Substitutions in a minibinder against an HNH nuclease domain-containing protein

The target was an HNH nuclease domain-containing protein from Anaeromicropila herbilytica.

Target sequence: MDTITLRNDLSVYRKILFNEFEEHTCFYCGKELDHGDIHVDHFIPWSFIKDDNLWNLVLSCPKCNLKKSDRLTPDLFVDNLIERNHMIIEKSAELISPSYQEKKLRLIYYWAKCNGYHDIWTPERKVHTLEKVQ

Starting binder sequence: MEELKEELEFLNQVFWAFIDRPGDNEIITVTSPSFTHTFSTDEDNDGDFRALVEANEEVQRLIDELKRQ

Predicted starting complex, target first:
């Protein structure tokens, strides 16, 4: 119950994810992440998966991390995570467990929904003016 | 009630055994006091997963029925 000595080394994962990409945006809302206000979030909640694998870890802003809590997102974000993991594998394959498969992530997400993770949190979409002067 | 909760935990262990298998070539046979289920890597894995989901839903329904007493 008291876990003072059970600190997860998420700071290492934060550094890895930060250095893997040139652009640093919140996985959920797309807000730029700077000035050290960057959180690491378990996409499939730790309360369910109980593991710290890079393929399940994303960078998020404090607002999204707090609001998501132990909830799942809409399944669109599973597709986004799969694409994110593909990019890591192409650049730095050694960072992702060789046992990781896109199909397995989809099954884990669905199994969580089947086992009490029914409350879906929909991130606020990043509001951008897509109109460019050109 | 405890038997049903134990069955839910068993089905969860089956799920993770299915997920954690090292390749497509493994056959996993899972046995409980009330049934035996075999997962084949050479067959339609979607059917195996659906069977697991249906078993899980049935146990959950039985638990919910007991809670309504």
């Amino acid at each position: 119950m008291d876990t003072i000595t059970l600190r997860n080394d998420l700071s290492v994962y934060r550094k890895i994810l930060f250095n893997e990409f040139e652009e640093h945006t919140c996985f959920y809302c797309g807000k730029e992440l700077d000035h050290g206000d960057i959180h690491v979030d378990h996409f499939i909640p730790w309360s369910f998966i109980k593991d710290d694998n890079l393929w399940n870890l994303v960078l998020s802003c404090p607002k999204c991390n707090l609001k998501k809590s132990d909830r799942l997102t809409p399944d669109l974000f599973v597709d986004n995570l799969i694409e994110r993991n593909h990019m890591i594998i192409e650049k730095s394959a050694e960072l992702i467990s060789p046992s990781y498969q896109e199909k397995k992530l989809r099954l884990i997400y669905y199994w969580a929904k089947c086992n009490g993770y029914h409350d879906i949190w929909t991130p606020e979409r990043k509001v951008h003016t897509l109109e460019k002067v050109q | 009630m405890e038997e049903l909760k134990e069955e839910l935990e068993f089905l969860n262990q089956v799920f993770w055994a299915f997920i954690d298998r090292p390749g497509d070539n493994e056959i996993i046979t899972v046995t409980s006091p009330s049934f035996t289920h075999t997962f084949s890597t050479d067959e339609d894995n979607d059917g195996d997963f659906r069977a697991l989901v249906e078993a899980n839903e049935e146990v959950q329904r039985l638990i919910d029925e007991l809670k309504r007493q």

All structures and binding effects described here were predicted by computation, and none was measured.

The first design carried W16Q, which was predicted to bind less tightly than the starting binder, the initial reference. In the binder's first helix, W16 had packed against target F48 and I108. Glutamine made no lasting contact, and binder I19 also lost touch with target L107. This hydrophobic patch probably needed a large nonpolar partner, and W16 was retained.

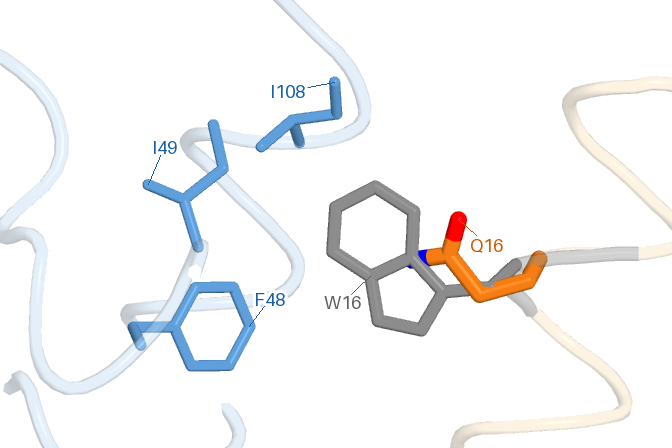
W16Q near target F48, I49 and I108, with the old side chain in gray, the new one in orange and target residues in blue. In every panel, a dashed line is a polar contact in that particular model; the text counts only contacts that most of the models share.

Following L11G, the modelled complex was far less stable. Binder L11 had only grazed target W111, yet the variant could not be placed reliably on the target. Glycine favors helices poorly, so it may have loosened the first helix. The substitution was dropped.

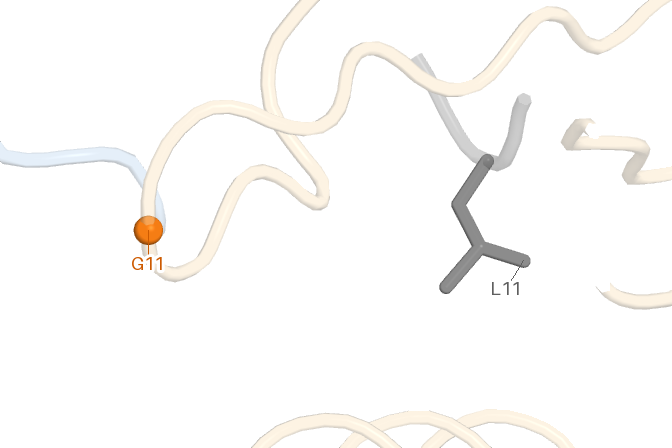
L11G, with the variant laid onto the earlier design's pose and no target residue close enough to draw.

Bearing I19L and F49P, the binder was expected to bind far less strongly. Binder I19 had packed against target K104, L107 and I108, and F49, in the second helix, against target L107, Y110 and W111. No dependable binding arrangement emerged. Proline removes the aromatic ring and tends to break helices, making it the likelier but unproven cause. Neither substitution was kept.

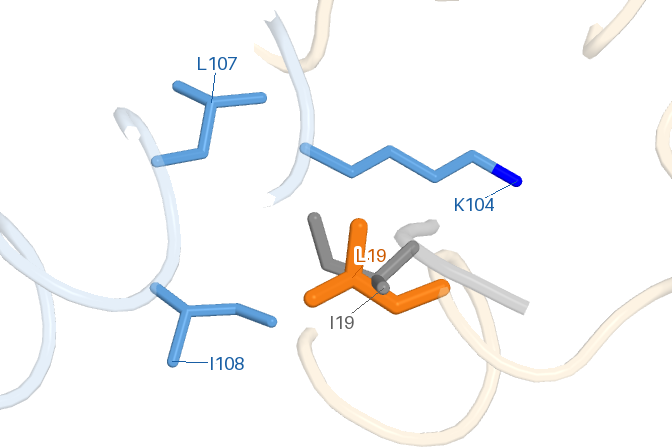
I19L beside target K104, L107 and I108.

For F49K with N56K, the computed verdict was far worse. Binder N56 had rested on target W111 and hydrogen-bonded to target N115, while F49 had covered hydrophobic surface. The variant's position was uncertain, perhaps because charged lysines are costly to bury. The reference stayed unchanged.

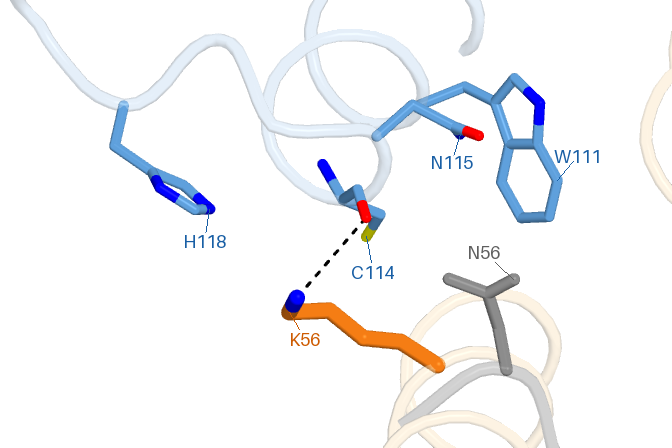
N56K among target W111, C114, N115 and H118.

When L11Y and D46E were applied, predicted binding stayed about the same. Binder Y11 packed against target W111, which leucine had only brushed, while E46 lost the faint contact of D46 with target K103. Position 11 evidently had room for a ring, but the pair offered no clear gain and was set aside.

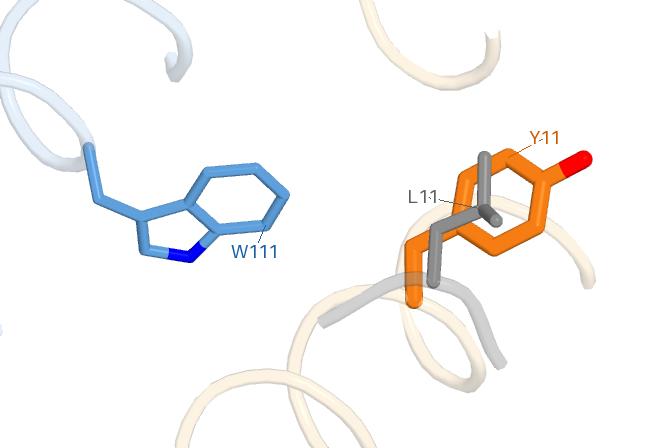
L11Y next to target W111.

The design with E58R and Q60R was predicted to bind more tightly than the reference. In the binder's second helix, R60 preserved glutamine's hydrogen bond to the backbone of target C114 and added packing and a hydrogen bond with target N115. Position 58 had no persistent contact before or after. Arginine's reach at 60 was a plausible explanation, although neither substitution was tested alone. This design became the reference.

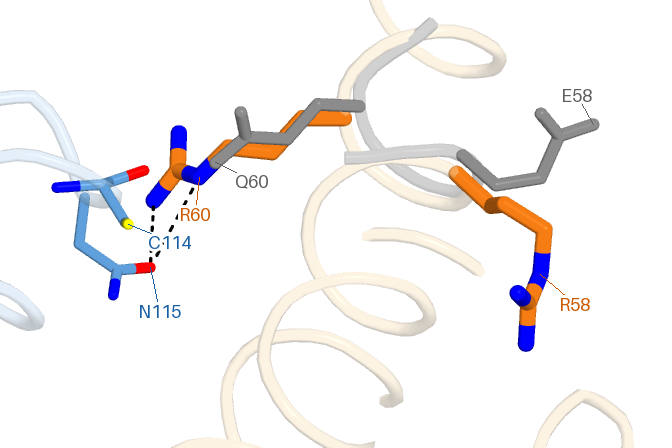
Q60R and E58R, with target C114 and N115.

Following I19V, the modelled complex was about equally stable. The shorter valine still touched target K104 and L107, but lost I108 and a backbone hydrogen bond to K104. Binder F49 also left target W111, while binder D46 gained a salt bridge with target K103, which may have offset the losses. The reference kept isoleucine.

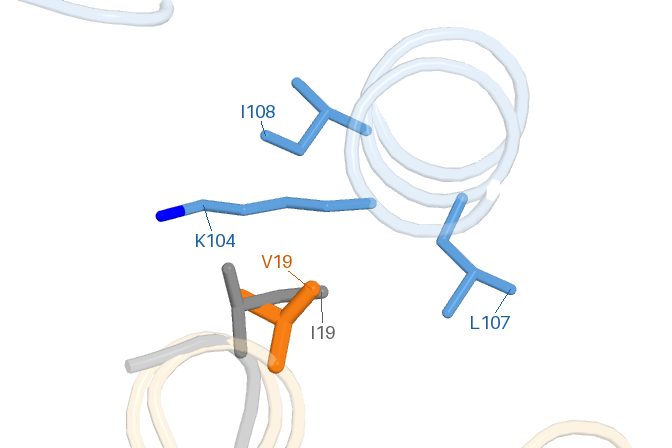
I19V beside target K104, L107 and I108.

Bearing F49W and L52Y, the binder was expected to bind far less strongly. Of the target residues beneath F49, tryptophan held L107 but lost Y110 and W111. Binder Y52 still met target W111. Binder E57 gained target C114, but I19 lost target L107 and N56 its hydrogen bond to target N115. The larger rings may have shifted the second helix, and both were discarded.

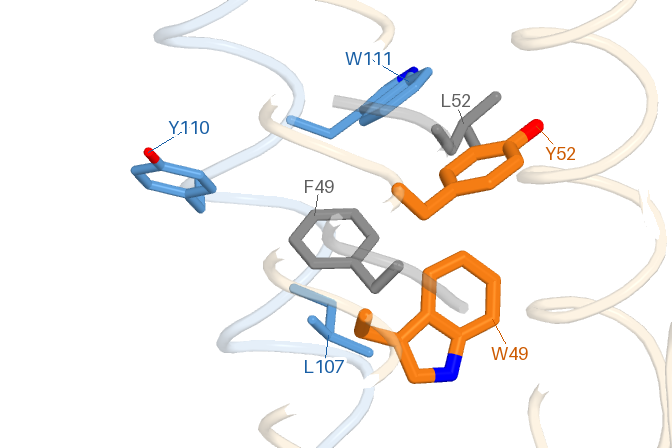
F49W and L52Y, with target L107, Y110 and W111.

For F15M with R60Q, the prediction was far worse. Binder F15 had lain against target L107, I108 and W111, and R60 had engaged target C114 and N115. The variant found no convincing placement. Since the starting binder had docked with Q60, losing the flat aromatic ring at 15 was the stronger suspect. Neither change was carried forward.

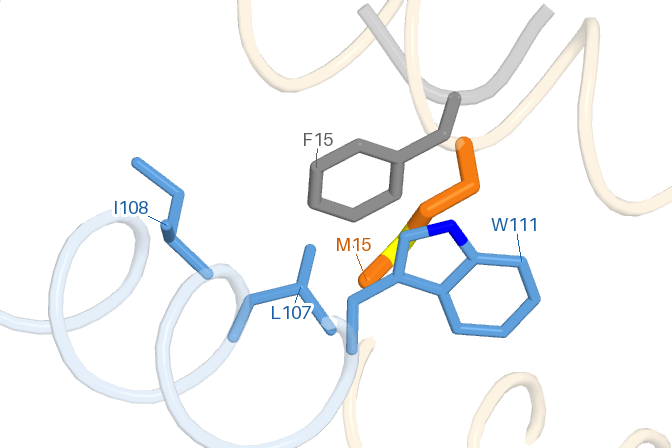
F15M among target L107, I108 and W111.

When F18Q and R60S were applied, predicted binding weakened greatly. Binder F18 had only skimmed target L107, but might have supported the binder's own fold, and serine was probably too short to replace the hydrogen bonds of R60. Without a trustworthy model of the complex, both explanations remained tentative. The reference stood.

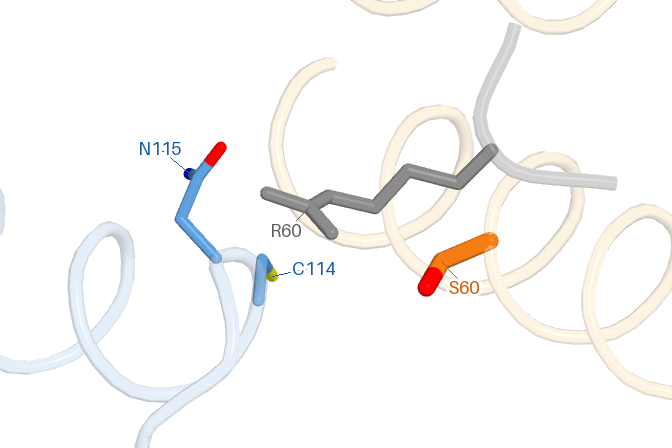
R60S near target C114 and N115.

The N56S design was predicted to bind less tightly than the reference. Serine still packed against target W111 but lost the hydrogen bond to target N115. This single substitution suggested that asparagine's amide reached a partner that a short hydroxyl side chain could not, and N56 stayed.

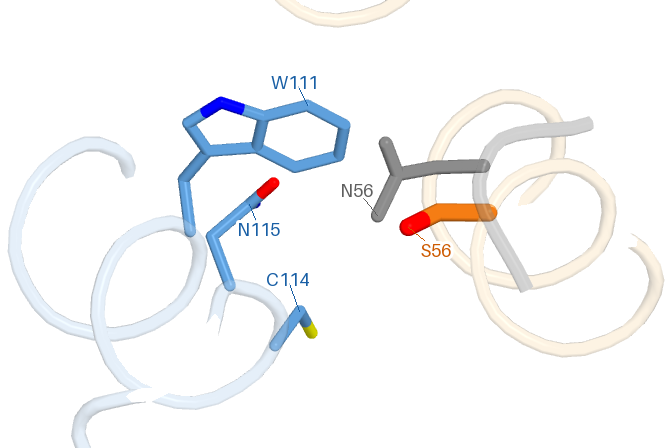
N56S with target W111, C114 and N115.

Following P22L and N25D, the modelled complex was more stable. Neither binder loop position had made sustained contact before. L22 now packed against target K103 and K104 and formed a backbone hydrogen bond to target Q101, while binder N45 gained a hydrogen bond to target K103. D25 remained unengaged. Leucine can lie along the nonpolar stems of lysines, and removing proline may have freed the loop, though N25D could also have contributed. Both substitutions entered the reference.

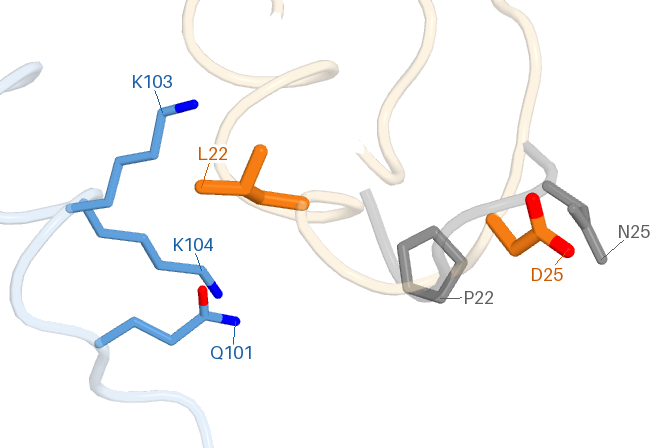
P22L and N25D with target Q101, K103 and K104, the old binder laid onto the new pose.

Bearing R50D and N56Q, the binder was expected to bind less strongly. Like asparagine, Q56 packed against target W111 and hydrogen-bonded to target N115, and binder position 50 had no regular contact in either form. The contacts did not explain the decline, and the pair was dropped.

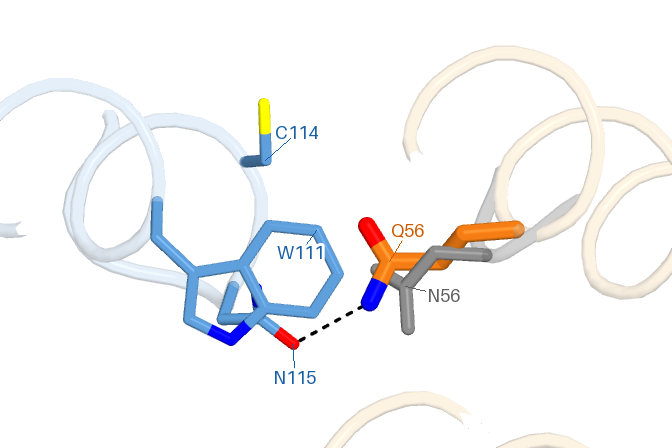
N56Q with target W111, C114 and N115.

For N56R with E57F, the computed verdict was worse. Binder R56 packed against target W111, C114 and N115 and hydrogen-bonded to N115 and the C114 backbone. Position 57, previously unengaged, just brushed C114. However, binder R60 lost its packing and hydrogen bond with N115, so the two arginines may have competed for one site. The reference was unchanged.

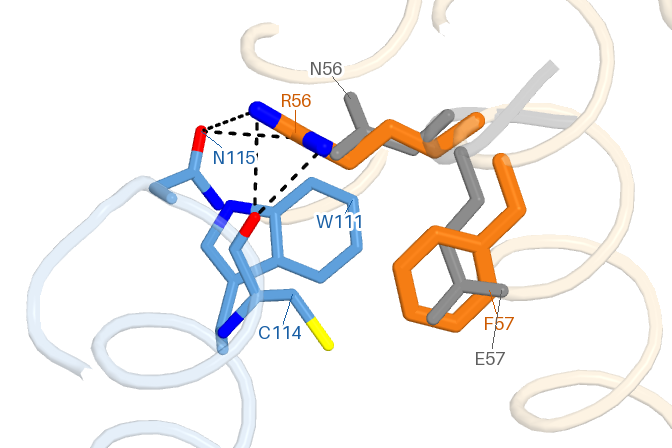
N56R and E57F, with target W111, C114 and N115.

When N56T was applied, predicted binding weakened. Like serine, threonine kept contact with target W111 but lost the hydrogen bond to target N115, and binder V53 also came away from target Y110. Insufficient reach was again the likely cause, and asparagine remained.

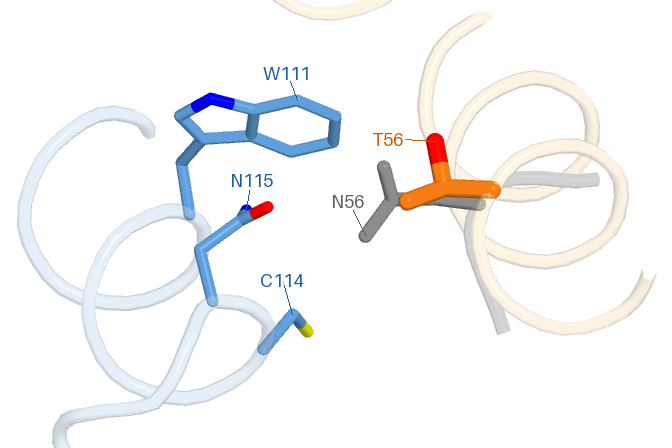
N56T with target W111, C114 and N115.

The design with F15M and V53L was predicted to bind far less tightly than the reference. Binder M15 kept target W111 but lost L107 and I108, while L53 kept W111 and exchanged target Y110 for C114. Binder N12, W16 and I19 gained packing on W111, but I19 lost L107, and the hydrogen bonds from binder N12 to W111 and binder N45 to target K103 disappeared. Crowding around one tryptophan seemed a poor replacement for broader coverage. Both substitutions were rejected.

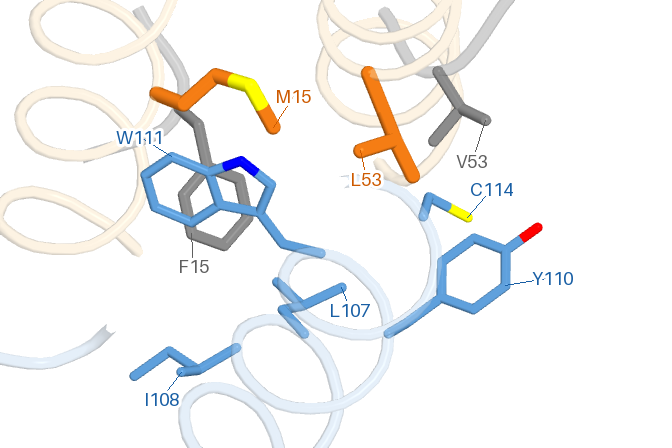
V53L and F15M, with target L107, I108, Y110, W111 and C114.

Following S34Y, the modelled complex was more stable. Neither serine nor tyrosine at this binder loop position made lasting contact with the target, so the contacts left the gain unexplained. An indirect effect on the binder's shape was possible. Y34 joined the reference.

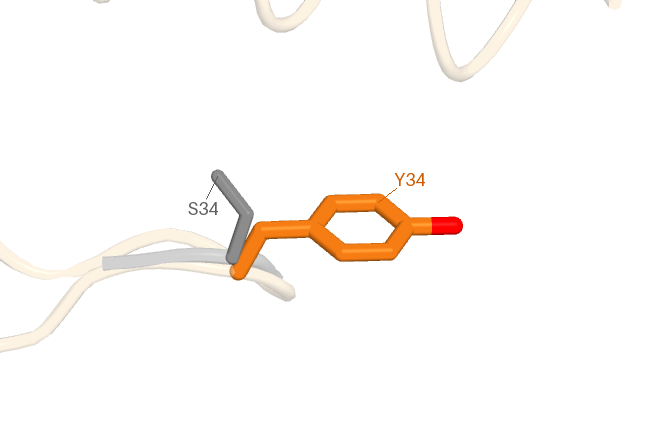
S34Y, with no target residue close enough to draw.

Bearing L22P and N45Q, the binder was expected to bind less strongly. Restoring proline removed the packing against target K103 and K104 and the backbone hydrogen bond to target Q101. Binder Q45 only grazed K103, where asparagine had formed a hydrogen bond. This supported the value of the loop contacts without separating their contributions, and neither substitution was adopted.

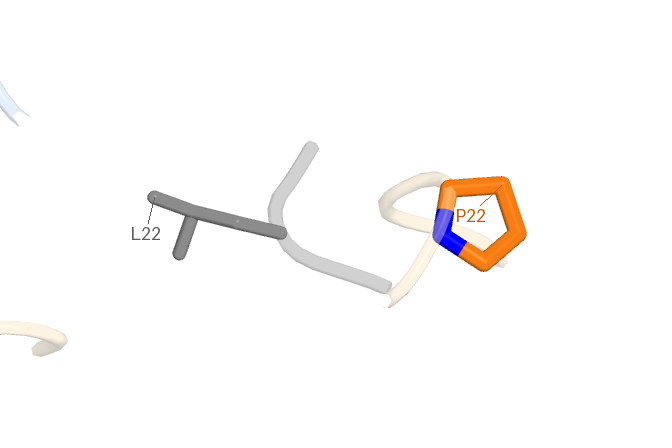
L22P, with the old binder laid onto the new pose and no target residue close enough to draw.

The best design overall therefore carried P22L, N25D, S34Y, E58R and Q60R. It had a confidently modelled interface and was predicted to bind far better than the starting binder.

Final binder sequence: MEELKEELEFLNQVFWAFIDRLGDDEIITVTSPYFTHTFSTDEDNDGDFRALVEANERVRRLIDELKRQ

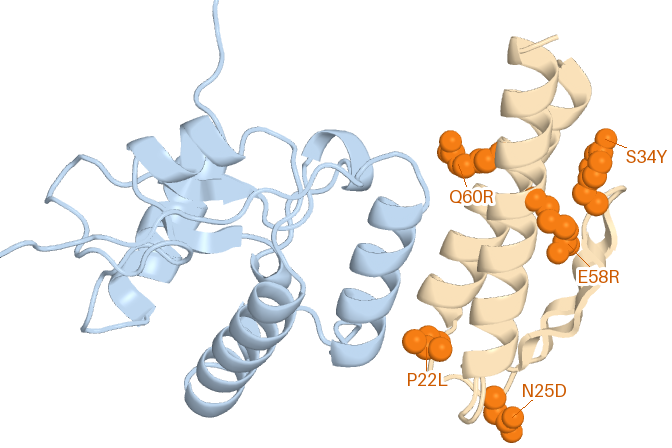
The whole final complex, with the target in pale blue, the binder in pale orange and side chains that differ from the start as orange spheres.

The predictions favored a close hydrophobic fit over target F48, L107, I108, Y110 and W111. The binder supplied it with aromatic F15, W16 and F49 and aliphatic I19, L52 and V53, with valine tolerated at 19. Around this patch they favored polar side chains of suitable reach: binder N12 for target W111, binder N56 and R60 for target N115, and binder N45 and acidic D46 for target K103. The preferred binder also laid L22 along target K103 and K104, and carried tyrosine at 34 for reasons the contacts did not reveal.

The predictions argued against glycine at binder position 11, glutamine at 16 and short hydroxyl side chains at 56, where no design with a replacement matched its reference. On the less direct evidence of paired substitutions, they also disfavored losing the rings at 15 or 18, proline at 22 or 49, lysine at 49, and extra bulk at 49, 52 or 53.